The target is a YolD-like family protein from Paenibacillaceae.

Target sequence: MKMMNVAKRPERDESDLEELGDKLGEAKHERSEMLLTVWGKSEVIRGRIVELDANTRKVHVTQFGGEMVKIPFMDIMRAENSGA

Its binding site combines a helical stretch rich in acidic residues with a neighboring patch of nonpolar and basic side chains. The binder is a helical minibinder of 94 residues.

Starting binder: SEAERIAREGRAIRRLIARFKRVVRRAFAGKSPRLQRLKERILARLDRFLARALRDPKVSFDQFIGLIWMLDDVAEERGVPLGLSRLLAEAMQQ

The predicted pose of the binder on its target:
Amino acid sequence: MKMMNVAKRPERDESDLEELGDKLGEAKHERSEMLLTVWGKSEVIRGRIVELDANTRKVHVTQFGGEMVKIPFMDIMRAENSGA
Amino acid sequence: SEAERIAREGRAIRRLIARFKRVVRRAFAGKSPRLQRLKERILARLDRFLARALRDPKVSFDQFIGLIWMLDDVAEERGVPLGLSRLLAEAMQQ
């Protein structure tokens, strides 16, 4: 898809980013299954956070089939628990 | 015991926050008044997290990592790289 202006990742204020960081940390600690909305991806990523890699600032997520994906913190637009 | 773990984590977080506040103050030295206001917000968030960590047994080190990522990104976007994520990663190896 070509556009005259390349879509930019929406800016979030400091409070939104603080809440996101806190929620990801909580989810990692509790081993909660999460639904992650990632900028640039059409499908929500569902999985458990297995690592918060401080060197790269990426979240490592193990999906249902065992596949691991590594997602930059700033690309995570929304994080939700997948439970009821 | 869980009480001992909470105390240990709180002491570790306190030591890291003290170190990180010194890094923040140094990085913002001589910067514009607008950037001094950003510095103060960053310092305040570190202080609030410490108070929360000492008070709330559910606060974890992983949430501290999340805070540090956010602070690094906010400062870097304003041209003031802090490097706190790197320092945190080094501390976690020990």

At the outset, binder helix 2 faces target E14, E18 and D22, while helix 3 runs across the site to target L52, R57 and F73. Each candidate is ranked against the parent sequence, meaning the best design so far. All structures and binding effects here are computed, not measured.

## Candidate 1: R41, Q63 and I65

What happens when the binder takes R41→A in helix 2, plus Q63→A and I65→K in helix 3?

Result: The candidate underperforms badly in silico, with no reliable binding pose. In the parent sequence, R41 forms a salt bridge with target E14, Q63 hydrogen-bonds to target D22, and I65 rests on target L52. Alanine cannot make those polar interactions, and lysine brings charge to a nonpolar contact, so any of the three could contribute.

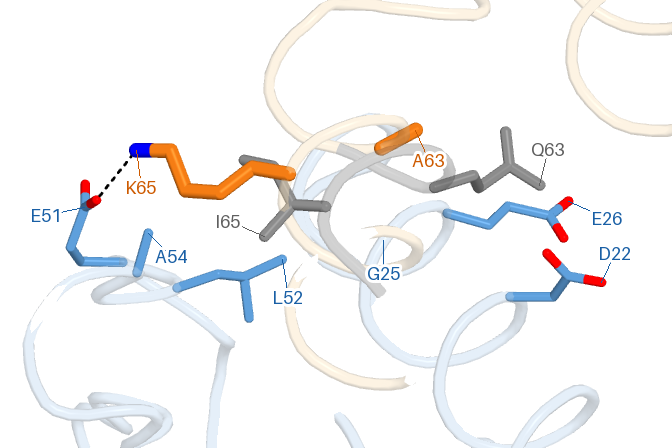
Q63→A and I65→K near target D22, E26 and L52, with old side chains in gray, new ones in orange and target residues in blue. Dashes in these pictures mark polar contacts in a single prediction; the text goes by what most predictions agree on, which may be fewer bonds.

## Candidate 2: L67

How does L67→N in binder helix 3 fare?

Result: It is predicted to destabilize the complex severely. L67 only grazes target E18, yet the asparagine variant cannot be placed with confidence. The contacts do not explain this; perhaps the nonpolar leucine supports the binder's own fold.

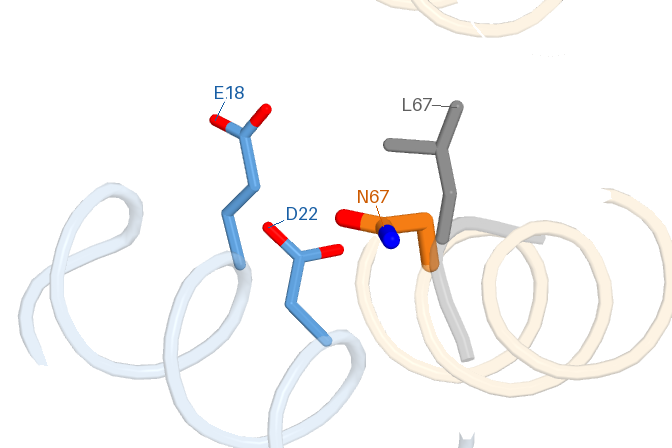
L67→N beside target E18 and D22.

## Candidate 3: L38, D62 and I65

What comes of combining L38→E in binder helix 2 with D62→P and I65→V in helix 3?

Result: In silico, this falls far below the parent sequence, and its pose is uncertain. Beforehand, L38 brushes target E14, D62 pairs with target K28, and I65 contacts target L52. Swapping leucine for a charged residue may disturb helix packing, but the three effects cannot be separated.

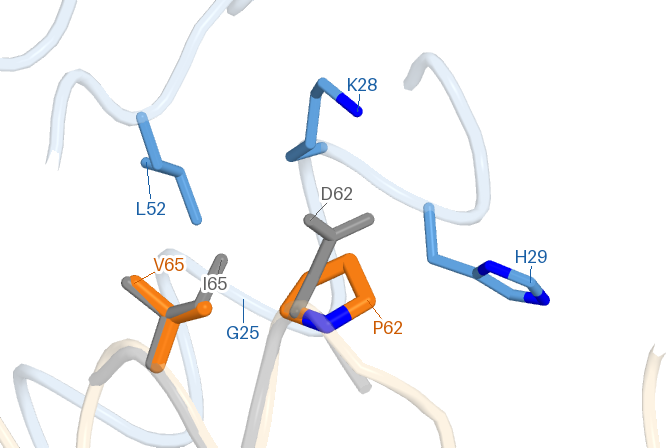
D62→P and I65→V overlaid on the parent sequence's pose, near target K28, H29 and L52.

## Candidate 4: W69

What does W69→E do in binder helix 3?

Result: A large destabilization is predicted, and no convincing pose remains. The tryptophan lies against target L52, A54, R57, V59 and F73, among others. Glutamate could in principle pair with that arginine, but probably makes a poor substitute for a ring on this largely nonpolar surface.

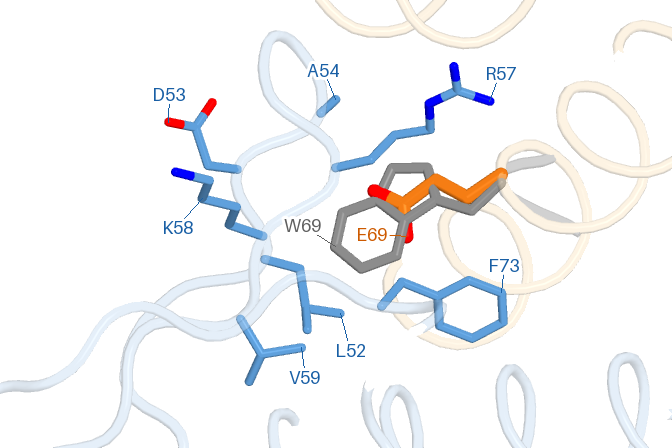
W69→E overlaid on the parent sequence's pose, among target L52, A54, R57 and F73.

## Candidate 5: I17

What is the effect of I17→T in binder helix 1?

Result: It outperforms the parent sequence in silico and is carried forward. Neither isoleucine nor the smaller, more polar threonine keeps a steady contact with the target, so the benefit is presumably indirect.

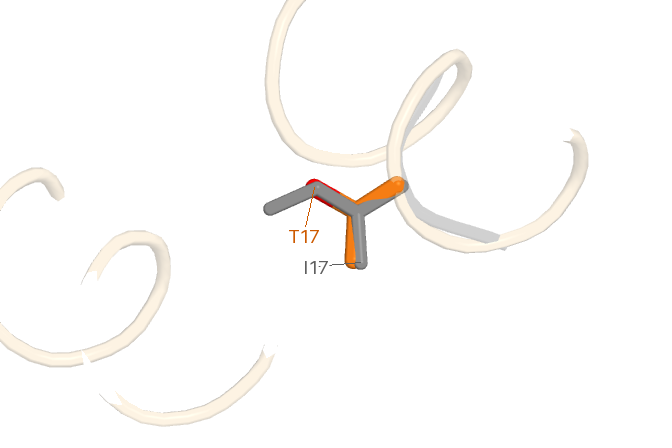
I17→T, with no target residue close enough to be drawn.

## Candidate 6: D73

How does the complex respond to D73→W in binder helix 3?

Result: The substitution is predicted to stabilize the complex and joins the parent sequence. Aspartate's salt bridge to target R57 goes, while tryptophan keeps the contact with target M74 and reaches target R12 and L17. Binder R78 also gains a salt bridge to target E14, and binder W69 a hydrogen bond to the backbone of target A54. Broader packing and these adjustments plausibly outweigh the lost charge pair.

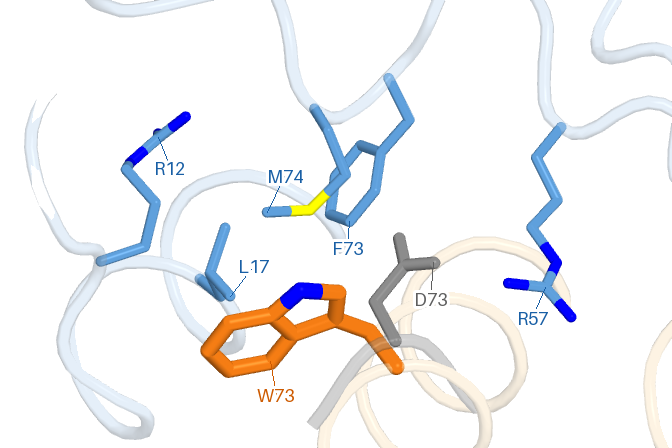
D73→W with target R12, L17, R57 and M74.

## Candidate 7: D62, W73 and E76

What if binder helix 3 carries D62→S, W73→K and E76→H?

Result: This set underperforms by a wide margin in silico and yields no dependable pose. It removes the acidic partners of target K28 and R57, along with the ring lying on target L17 and M74. The new lysine might also repel nearby target arginines, though no single substitution can be blamed.

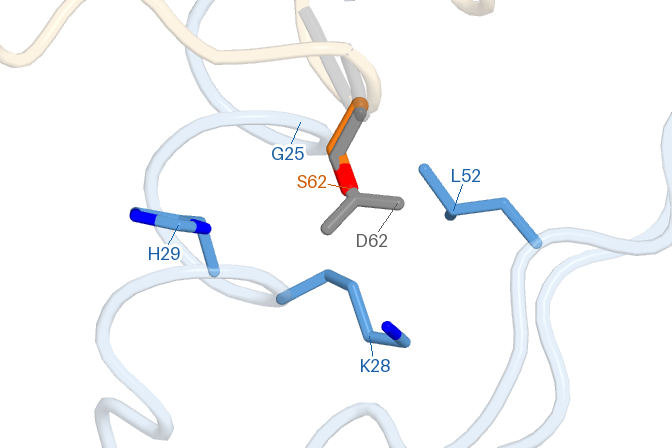
D62→S overlaid on the parent sequence's pose, near target G25, K28 and H29.

## Candidate 8: L67

Where does L67→R in binder helix 3 rank?

Result: It underperforms the parent sequence in silico. Where leucine hardly meets the target, arginine forms salt bridges with target E18 and D22, but binder Q63 loses its hydrogen bond to target D22 and its contact with target E26. The new charge pairs may not repay disturbing that glutamine and giving up a nonpolar side chain.

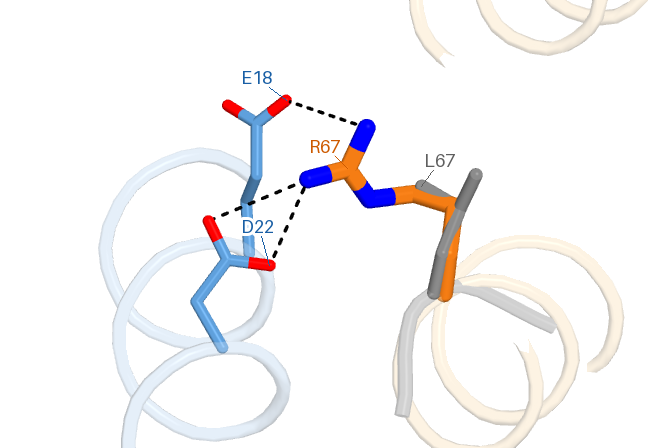
L67→R beside target E18 and D22.

## Candidate 9: R34, W69 and W73

How do R34→E in binder helix 2 and W69→F and W73→D in helix 3 perform together?

Result: They are predicted to stabilize the complex, and all three are carried forward. F69 lacks tryptophan's hydrogen bond but still covers target L52, A54, R57 and F73. Binder D73 regains its salt bridge to target R57, while position 34 has no lasting target contact before or after. Binder M70 picks up target E14 and F73, and binder E77 pairs with target R9, although binder R78 parts from target E14. The smaller ring may let the helix settle better, but the credit belongs to the set.

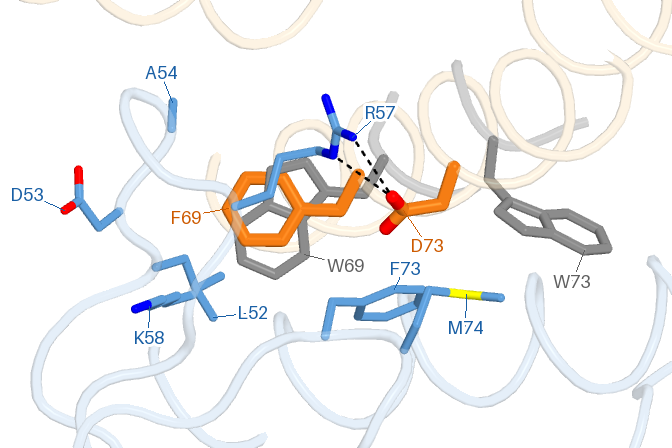
W69→F and W73→D with target L52, A54, R57, F73 and M74.

## Candidate 10: G66, F69 and E76

What follows from G66→A, F69→Y and E76→N in binder helix 3?

Result: The prediction is a strongly destabilized complex. Alanine presses on target G21, which glycine only skims, and N76 loses glutamate's salt bridge to target R57. Tyrosine keeps the ring contacts and adds hydrogen bonds to the backbone of target L52, D53 and A54. Crowding, the lost charge pair or the cost of burying a hydroxyl could outweigh those bonds.

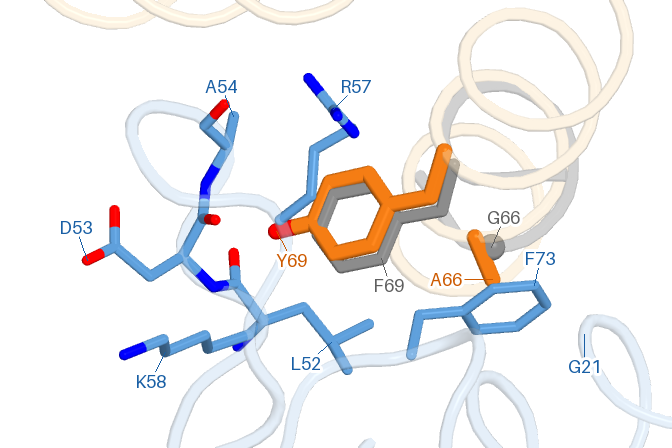
F69→Y and G66→A with target G21, L52, D53 and A54.

## Candidate 11: M70

How does M70→N in binder helix 3 compare?

Result: It underperforms heavily in silico. Methionine spans target E14, L17, E18 and F73; asparagine keeps only L17 and F73, hydrogen-bonding to the leucine's backbone. Binder R45 and V74 also lose their hold on target E14. A short polar side chain probably cannot fill this space as a long nonpolar one does.

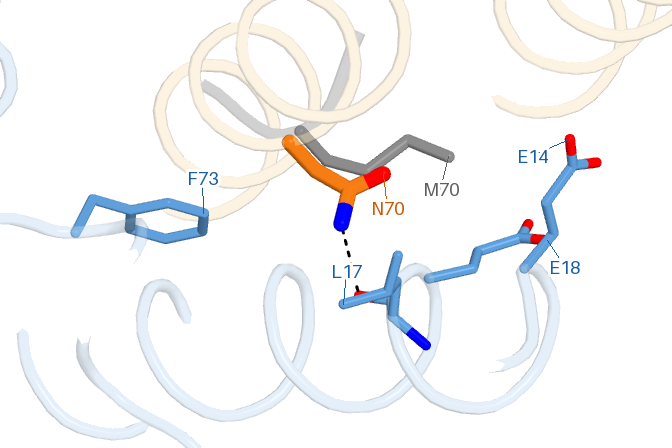
M70→N among target E14, L17, E18 and F73.

## Candidate 12: R5

What does R5→P in binder helix 1 bring?

Result: Predicted stability is about the same, and the parent sequence stays. Arginine's glancing contact with target H29 disappears. Proline often disrupts helices, but may cost little this close to the start of the chain.

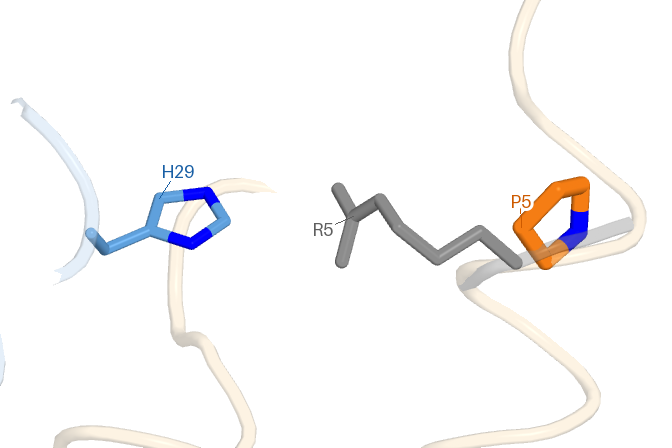
R5→P with target H29.

## Candidate 13: D62

What about D62→P by itself in binder helix 3?

Result: The candidate roughly ties in silico and is not adopted. Proline keeps aspartate's packing against target G25, K28 and H29 without the salt bridge to that lysine. It probably fits because it sits at the beginning of the helix. This hints that proline alone does not account for candidate 3, although the parent sequence differs.

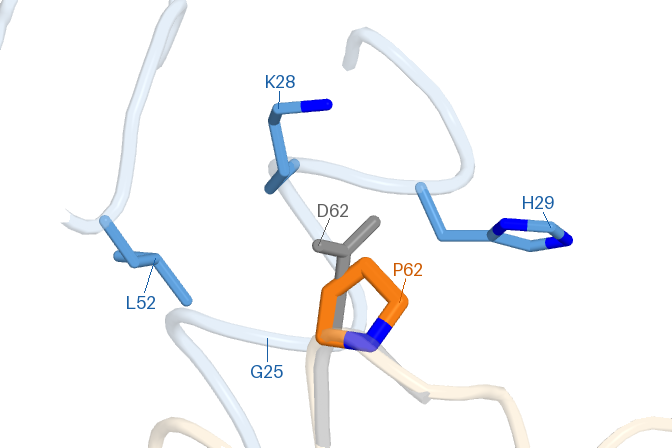
D62→P against target G25, K28 and H29.

## Candidate 14: R5, I65 and G66

How does the binder fare with R5→Q in helix 1, plus I65→V and G66→H in helix 3?

Result: The combination is predicted to destabilize the complex. Q5 drops a faint contact with target H29, and V65 still meets target L52. Histidine hydrogen-bonds to the backbone of target G21 and reaches target L24, L52 and F73, but binder R45, S60 and D62 lose packing against target E18, H29 and G25, respectively. Bulk in place of glycine may shift the binder, though its effect is not isolated.

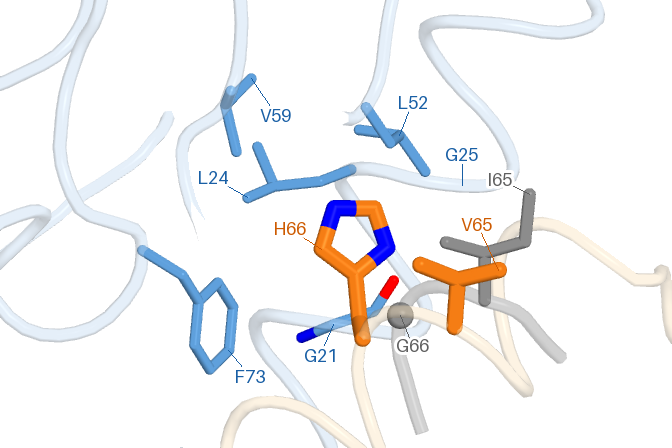
G66→H and I65→V with target G21, L24, L52 and F73.

## Candidate 15: D73

What is the outcome of D73→Q in binder helix 3?

Result: Little changes in silico, so D73 remains. Glutamine still touches target M74 and replaces the salt bridge to target R57 with a hydrogen bond. Binder D72 and E77 lose salt bridges to target R57 and R9, respectively, suggesting that this edge of the interface can spare some charge pairs.

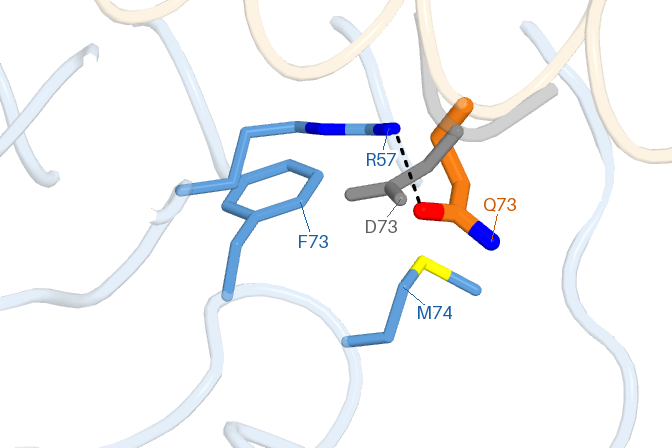
D73→Q near target R57, F73 and M74.

## Candidate 16: R25, R45 and Q93

What do R25→N, R45→Y and Q93→N do in binder helices 1, 2 and 4?

Result: They come out about level in silico and are not kept. Tyrosine trades arginine's salt bridges to target E14 and E18 for packing against both and a hydrogen bond to the former, possibly an even exchange. Binder position 25 stays off the interface, and position 93 loses only a marginal contact with target N55.

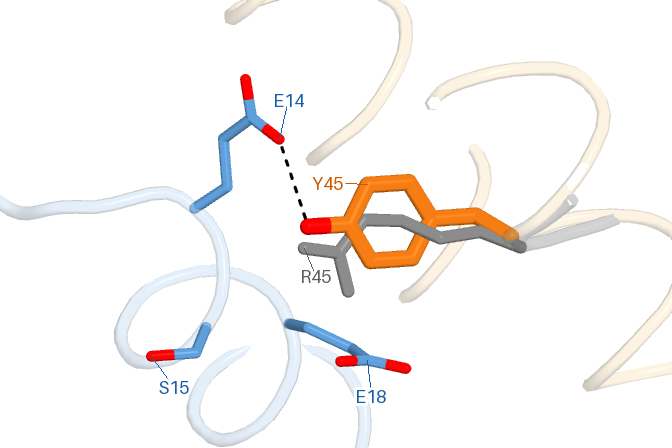
R45→Y beside target E14, S15 and E18.

## Candidate 17: L46, A51 and S60

Where do L46→F and A51→D in binder helix 2, with S60→T in the following loop, leave the design?

Result: The complex is predicted to be about as stable, and the parent sequence is retained. Threonine rests against target H29 as serine does. The other two positions make no persistent target contact in either form.

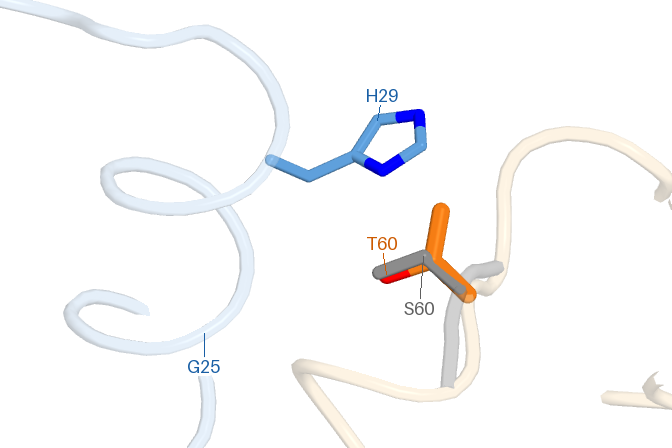
S60→T near target G25 and H29.

## The best design

Candidate 9 ranks best overall and far outperforms the starting binder in silico. It differs from the start by I17→T, R34→E and W69→F, with position 73 back at aspartate.

Final binder: SEAERIAREGRAIRRLTARFKRVVRRAFAGKSPELQRLKERILARLDRFLARALRDPKVSFDQFIGLIFMLDDVAEERGVPLGLSRLLAEAMQQ

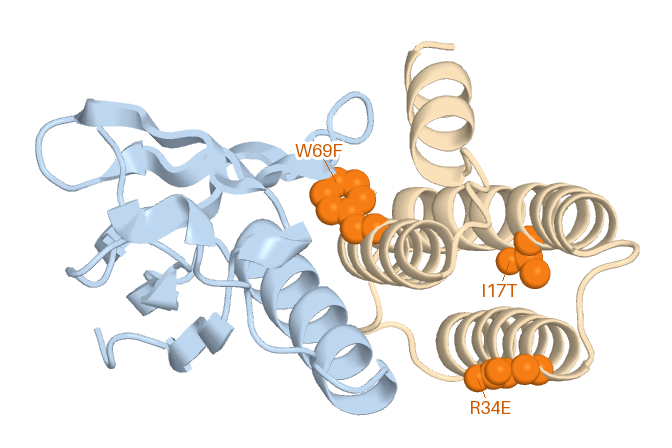
The final complex, with the target in pale blue, the binder in pale orange and side chains that differ from the start as orange spheres.

## What this target wants

The predictions favor a binder helix with a nonpolar center: an aromatic ring at position 69 against target L52, A54 and F73, and methionine at 70 against target L17 and F73. Phenylalanine supplies the ring in the best design, and tryptophan is also accommodated. Nearby, they favor leucine at binder position 67 and probably glycine at 66, although larger residues there appear only alongside other substitutions. Away from the interface, threonine ranks above isoleucine at binder position 17.

Around that center, the favored design matches the target's charges. Binder R41, R45, R52 and Q63 face target E14, E18 and D22, while binder D72, D73 and E76 surround target R57. Some of these pairings look negotiable, since proline at 62, glutamine at 73 and a set including tyrosine at 45 all hold level, and tryptophan at 73 helps in a binder carrying W69.

The predictions argue against glutamate at binder position 69, asparagine at 70, and asparagine or arginine at 67. On this target, an extra hydrogen bond or salt bridge is not expected to make up for disturbing the nonpolar center.